A phenylalanine on a strand of a cyanobacterial (Cyanophyceae) nucleotide pyrophosphohydrolase joins nearby helices and loops in a largely hydrophobic patch. That patch was the target site for a helical minibinder of 83 residues. All the structures and binding effects described here were computed, and none was measured.

Target sequence: MTAIGIKPSTFLPQGLRLERTHNLTLFKFTDELGERMQTLLDKKKDDQLTPDETLELEAIGELDDIFSYINAVMMAALPATTLEQTTNAQQT

Starting binder: SLGSYSEEEAEYVAEILAIVFQIRHKVPDAPKRVRDFLEELIEYLKETYGELAEKMIEKDLENPEVTTIEELYDLNMDFWLNN

Computed backbone of the complex, before any changes:
């Protein structure tokens, strides 16, 4: 291991929000962590990250990847065609 | 005892554990970083919610045939409601 980084679990519980929609529960960032990630991404674009901020951004990115994996597993359990979008209600 | 926990606390723990156990069942060979995160999440729940989390985990382990998130959530919530 080339670096001793910040573990993704460091952001529990303040970074985790459960989002329920259409019988699906997803792991999402809280608004606060999402805003922090955006701030760090903006600083990265301007080449202004400190070493500690670089580690923090990497850990947030790892958490995002982990949430994406978990969410993909949850989404794979849904019916292939759900028609969750309402069709036009032409027969009122 | 489990009666000292709110319904909101029970629902939060039950939902997270249902997700964790479904993933472990469906994808036991998930990447190490995912498996490690799930273990840390379980430890966080045990540290924060004590007996509530520990008993729900025990119930899930005792019922390995219960494998979907809906069934796991119901198992966890039935246990809490009846104890």
């Amino acid at each position: 291991m080339t670096a001793i980084g910040i573990k993704p679990s460091t952001f529990l519980p303040q970074g985790l929000r459960l989002e329920r929609t259409h019988n699906l529960t997803l792991f999402k960032f809280t608004d606060e962590l999402g805003e922090r990630m955006q701030t760090l991404l903006d600083k990265k674009k301007d080449d202004q990250l400190t070493p500690d901020e670089t580690l923090e951004l990497e850990a947030i990115g790892e958490l995002d990847d982990i949430f994406s994996y978990i969410n993909a597993v949850m989404m794979a359990a849904l019916p292939a065609t759900t028609l969750e979008q309402t069709t036009n209600a032409q027969q009122t | 005892s489990l009666g000292s926990y709110s319904e909101e606390e029970a629902e939060y723990v039950a939902e997270i554990l249902a997700i964790v156990f479904q993933i472990r069942h469906k994808v036991p060979d998930a990447p190490k970083r995912v498996r490690d995160f799930l273990e840390e999440l379980i430890e966080y729940l045990k540290e924060t919610y004590g007996e509530l989390a520990e008993k729900m985990i025990e119930k899930d382990l005792e019922n390995p045939e219960v494998t979907t998130i809906e069934e796991l959530y119901d198992l966890n919530m039935d246990f809490w409601l009846n104890n």

In the starting model, the binder's first helix laid Y12, E15 and I16 against target L18, while I19 reached target T25, F27 and M74. From the second helix, F37 nestled among target S9, L12, F27, L63, I66, F67 and I70. The loop between these helices covered target Y69 and V73. Each variant was compared with the working design, meaning the best sequence up to that point.

## Variant 1: E15->Q

E15->Q, in the binder's first helix, was predicted to leave binding about the same and was not kept. Glutamine gave up the salt bridge to target R20 but still touched target L18 and hydrogen-bonded to target T25, suggesting that the charge was dispensable.

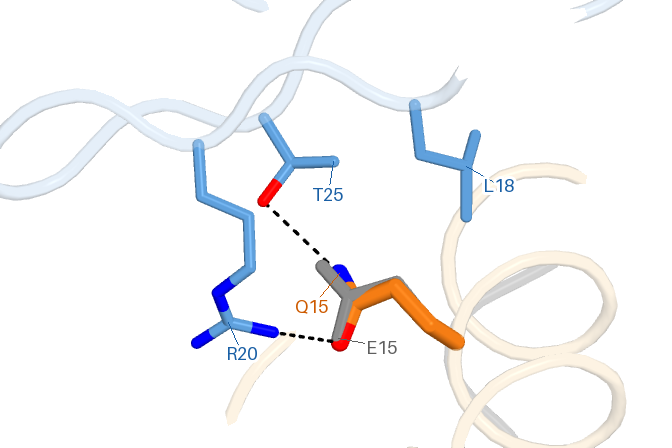
E15->Q beside target L18, R20 and T25, with the old side chain in gray, the new one in orange and target residues in blue. Each close-up shows one of several predicted models, with close polar atoms joined by dashes; the text counts only contacts that most of the models share.

## Variant 2: Y73->F

The calculation was indifferent to Y73->F in the binder's fourth helix, so tyrosine stayed. It had only grazed target R20, and without its hydroxyl the ring made no lasting contact. Elsewhere, binder E40 gained a hydrogen bond to target S9.

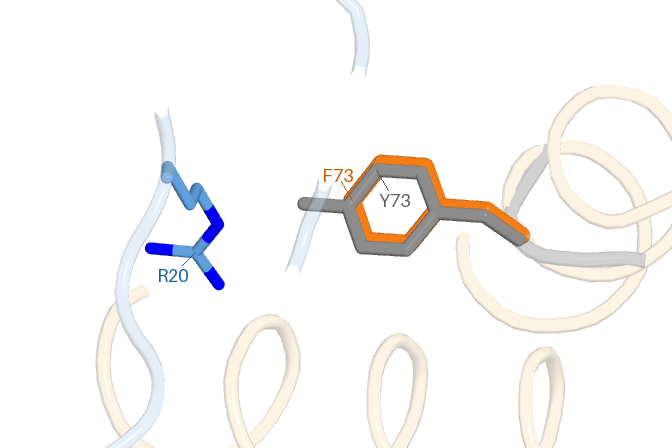
Y73->F shown with target R20.

## Variant 3: Q22->I

Q22->I, in the first helix, had no clear effect on predicted binding and was set aside. Isoleucine is more hydrophobic than glutamine, but both merely brushed target M74. Binder K26 picked up a contact with target A77, to no evident benefit.

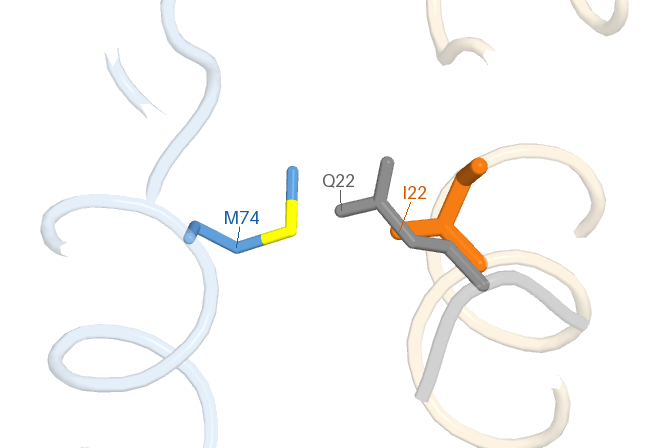
Q22->I shown with target M74.

## Variant 4: K26->D

Reversing a charge at the end of the first helix with K26->D was neither favored nor disfavored, and lysine remained. Its faint contact with target V73 disappeared, as did the contact between binder I69 and target M74. Both losses seemed tolerable.

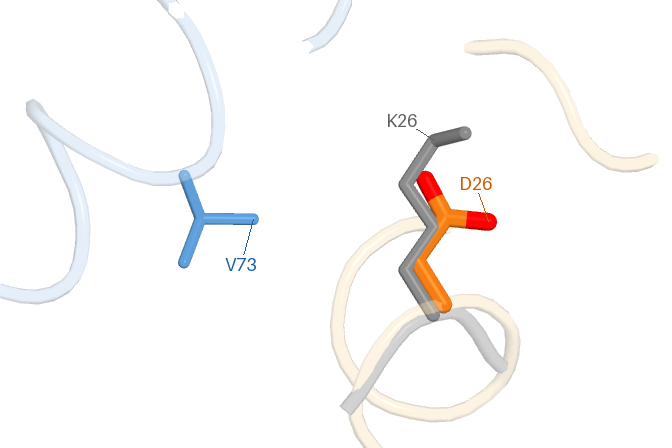
Close-up of K26->D with target V73.

## Variant 5: I23->V

I23->V, also in the first helix, was predicted to improve binding and entered the working design. Isoleucine had rested against target I70, whereas valine, one carbon smaller, met target V73.

Binder Q22 also settled against target M74 and binder E40 hydrogen-bonded to target S9, while binder E15 left target L18. The smaller side chain may have let the helix sit more comfortably on this hydrophobic surface.

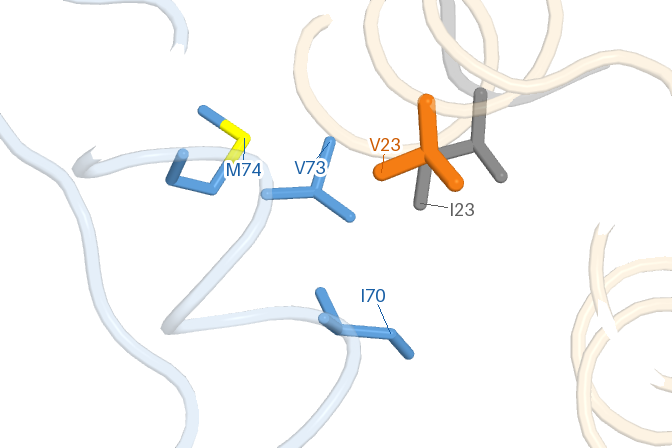
I23->V with target I70, V73 and M74.

## Variant 6: R33->H

In the second helix, R33->H left the predicted stability of the complex essentially unchanged and was dropped. Histidine leaned on target I66 as arginine had, so that contact apparently did not need a long, charged side chain. Binder F37 lost touch with target F27.

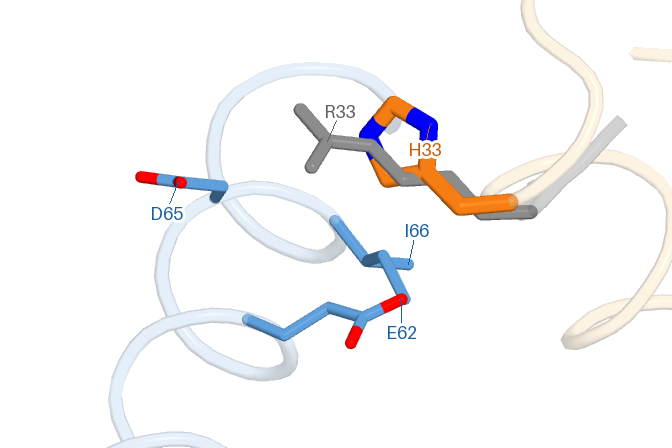
R33->H shown with target E62, D65 and I66.

## Variant 7: Y12->I

The first-helix mutation Y12->I was predicted to impair binding, and tyrosine was retained. Its ring had lain against target L18, but isoleucine found no stable partner. Hydrophobicity alone seemed insufficient here, probably because the shorter, branched side chain lacked the ring's reach.

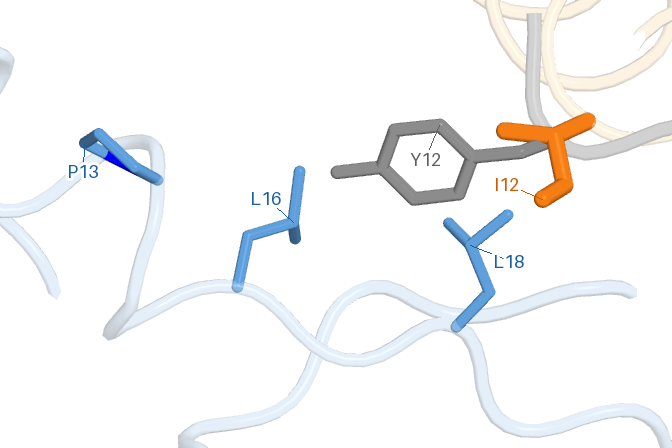
Y12->I with target P13, L16 and L18.

## Variant 8: E15->L

Predicted binding held steady with E15->L, which was not adopted. Leucine traded the salt bridge to target R20 for packing against target L18, R20 and T25. Nonpolar contact may have made up for the charge, or, as glutamine had suggested, the charge contributed little.

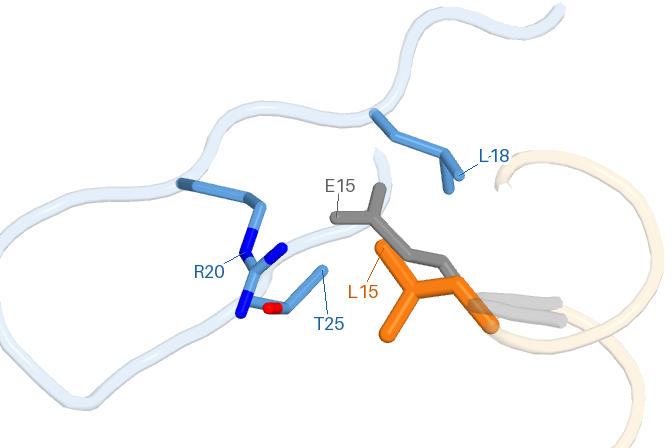
E15->L shown with target L18, R20 and T25.

## Variant 9: Y73->Q

Y73->Q was predicted neither to boost nor to diminish binding, so the working design stood. Neither side chain at this fourth-helix position engaged the target consistently. A salt bridge appeared between binder R33 and target E62 without a discernible advantage.

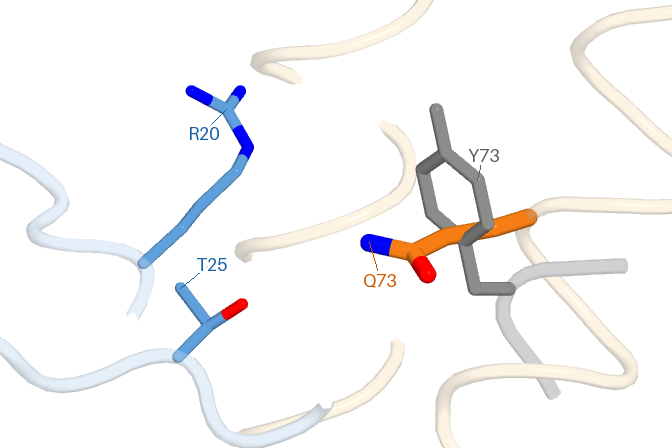
Close-up of Y73->Q with target R20 and T25.

## Variant 10: E40->D

Shortening an acidic side chain in the second helix, E40->D, was predicted to stabilize the complex and was carried forward. Like glutamate, aspartate formed a salt bridge with target K7 and both touched and hydrogen-bonded to target S9. Binder F37 lost its contact with target F27.

These contacts do not explain the gain. One possibility is that aspartate, with fewer rotatable bonds, gave up less freedom to make the same interactions.

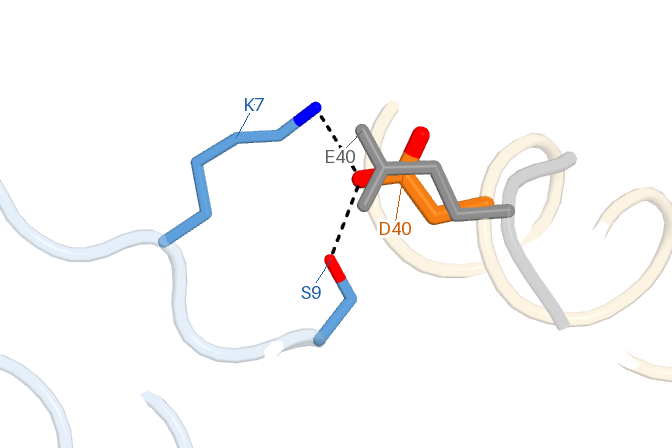
E40->D with target K7 and S9.

## Variant 11: D40->Y

At the same position, D40->Y was predicted to destabilize the complex severely, so aspartate stayed. Tyrosine lay against target S9 and L12 but lost the salt bridge to K7 and the hydrogen bond to S9.

Binder F37 also parted from target S9, and binder L41 from target L12, although binder R33 and F37 regained target I66 and F27, respectively. The bulky ring probably disturbed its neighbors as well as removing a polar anchor.

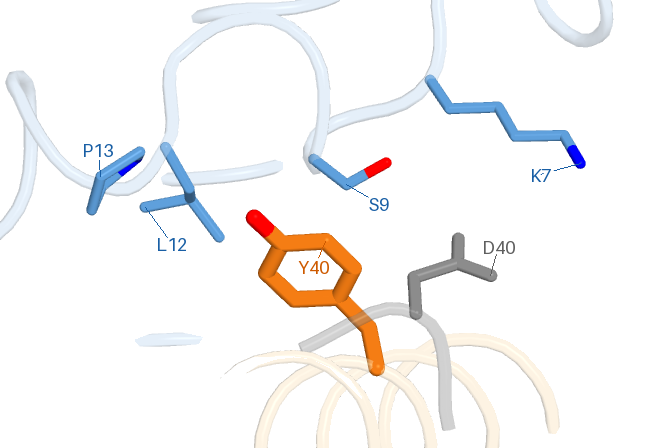
D40->Y with target K7, S9, L12 and P13.

## Variant 12: I69->Y

The calculation favored I69->Y in the binder's fourth helix, and it joined the working design. Isoleucine had touched only target M74. Tyrosine preserved that contact and extended to target T25, packing against it and forming a hydrogen bond, while binder E15 gave up its own hold on T25. A ring tipped with a hydroxyl plausibly suited this pairing of methionine and threonine.

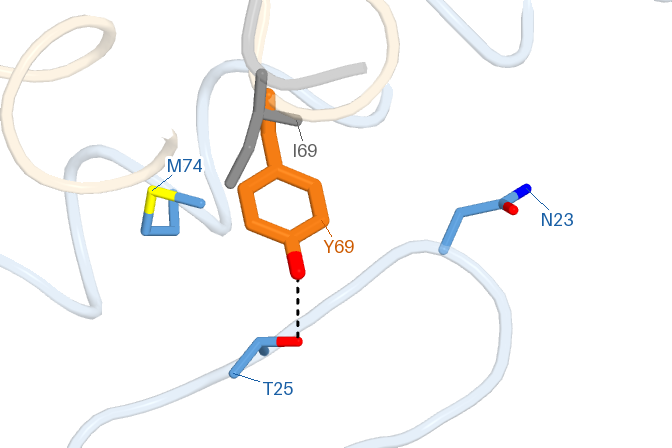
Binder I69->Y with target N23, T25 and M74.

## Variant 13: Q22->Y

Back in the first helix, Q22->Y was predicted to diminish binding and was discarded. Glutamine had met target M74, whereas tyrosine spread over target V73, M74 and A77, and binder R33 gained a salt bridge to target E62. However, binder Y69 lost its packing against target T25, so the two rings may have competed for room around M74.

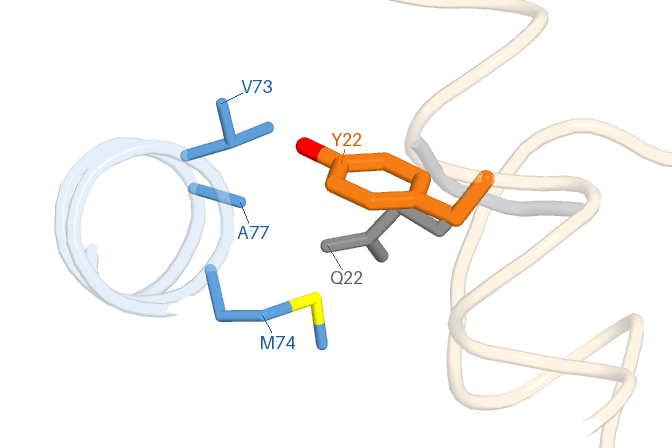
Q22->Y shown with target V73, M74 and A77.

## Variant 14: Y69->R

The binder mutation Y69->R came out about even in the calculation, and tyrosine remained. Arginine kept the contact with target M74 and hydrogen-bonded to the backbone of target N23, while binder E15 reclaimed target T25. Arginine also brought its positive charge near target R20, which may have offset those gains.

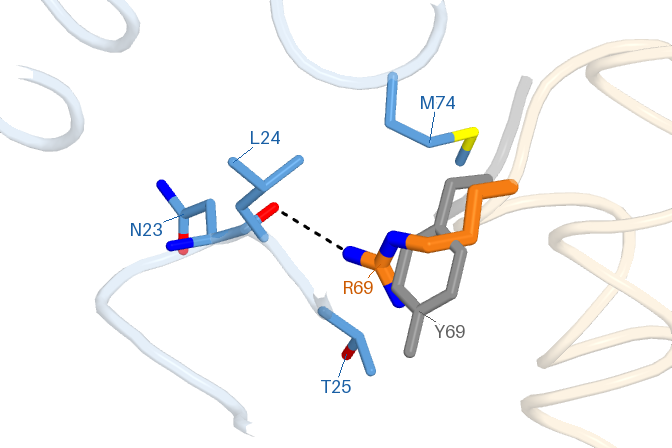
Binder Y69->R with target N23, L24, T25 and M74.

## Variant 15: L41->M

L41->M, in the second helix, made little difference to predicted binding and was not kept. Methionine sat against target L12 and F27 just as leucine had, consistent with a spot that accepts either medium-sized hydrophobic side chain.

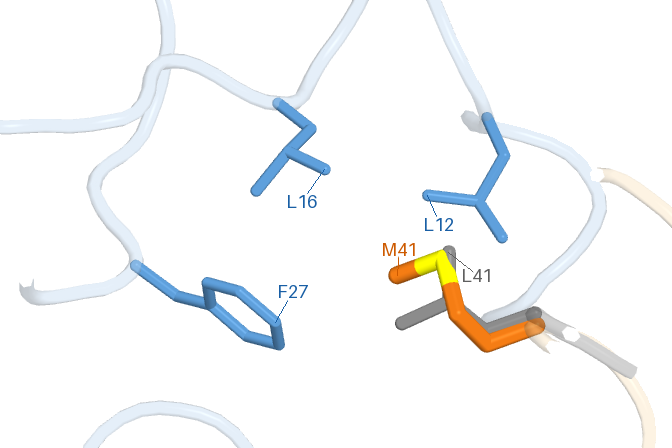
L41->M with target L12, L16 and F27.

## Variant 16: R33->S

No real change in binding was predicted for R33->S, so arginine stayed. In the working design it now only skimmed target E62 and I66, and the much smaller serine managed to contact I66. There was apparently little to lose.

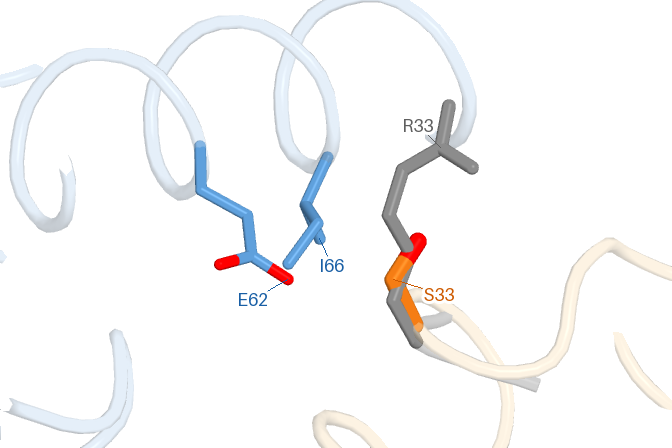
Close-up of R33->S with target E62 and I66.

## Variant 17: E15->T

E15->T was neutral in the calculation and was left out. Threonine kept target L18, lost the contact and salt bridge with target R20, and reached target T25, against which binder Y69 no longer packed. Once again, an uncharged side chain appeared to serve about as well here.

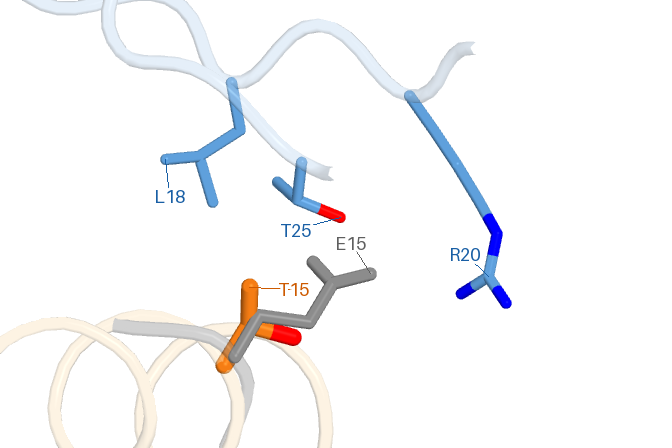
E15->T shown with target L18, R20 and T25.

## Variant 18: R33->K

With R33->K, the complex was predicted to be about as stable as before, and the mutation was not adopted. Lysine made firmer contact with target E62 and I66 than arginine had and added a salt bridge to target D65. Competition from water may have limited the value of that charge pair.

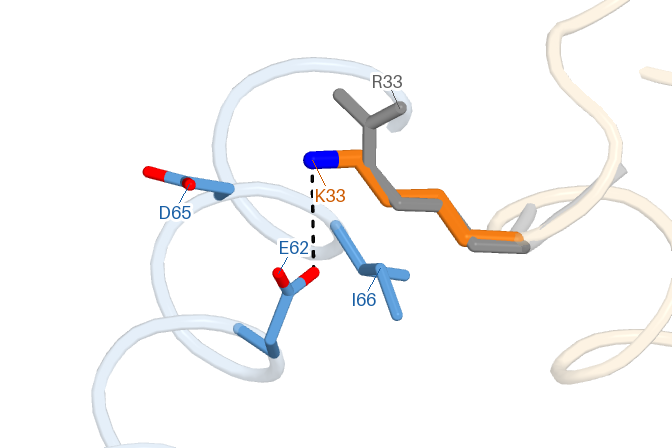
R33->K with target E62, D65 and I66.

## The final design

The best design was variant 12, which combined I23->V, E40->D and I69->Y. It was predicted to bind far better than the starting design, and its interface was modelled with confidence.

Final binder: SLGSYSEEEAEYVAEILAIVFQVRHKVPDAPKRVRDFLEDLIEYLKETYGELAEKMIEKDLENPEVTTYEELYDLNMDFWLNN

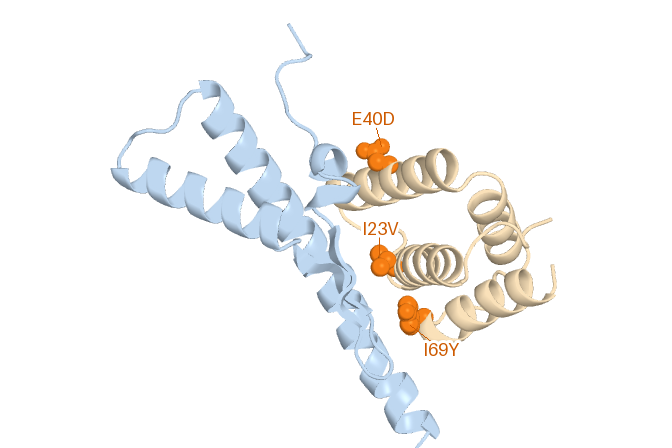
The final complex, with the target in pale blue, the binder in pale orange and the side chains that differ from the start as orange spheres.

## What this target wants

The predictions favor a hydrophobic core flanked by well-fitted polar contacts. Binder I19, F37 and L41 occupied that core, I16 met target L18, and binder V27, A30, P31 and V34 covered target Y69 and V73. Of these, only position 41 was varied, and it accepted methionine as well as leucine.

Around the core, the calculation favors valine over isoleucine at binder position 23 and a short acidic side chain at 40, facing target K7 and S9. Binder position 69 did best with a long side chain able to touch target M74 and also form a hydrogen bond, either tyrosine or arginine. At binder position 12, tyrosine supplied the reach to target L18.

Binder positions 15, 26, 33 and 73 tolerated every substitution tried, and salt bridges to target R20, E62 or D65 brought no clear predicted benefit. The predictions argue against isoleucine at binder position 12, tyrosine at 22 and, most strongly, replacing the acid at 40 with a bulky aromatic ring.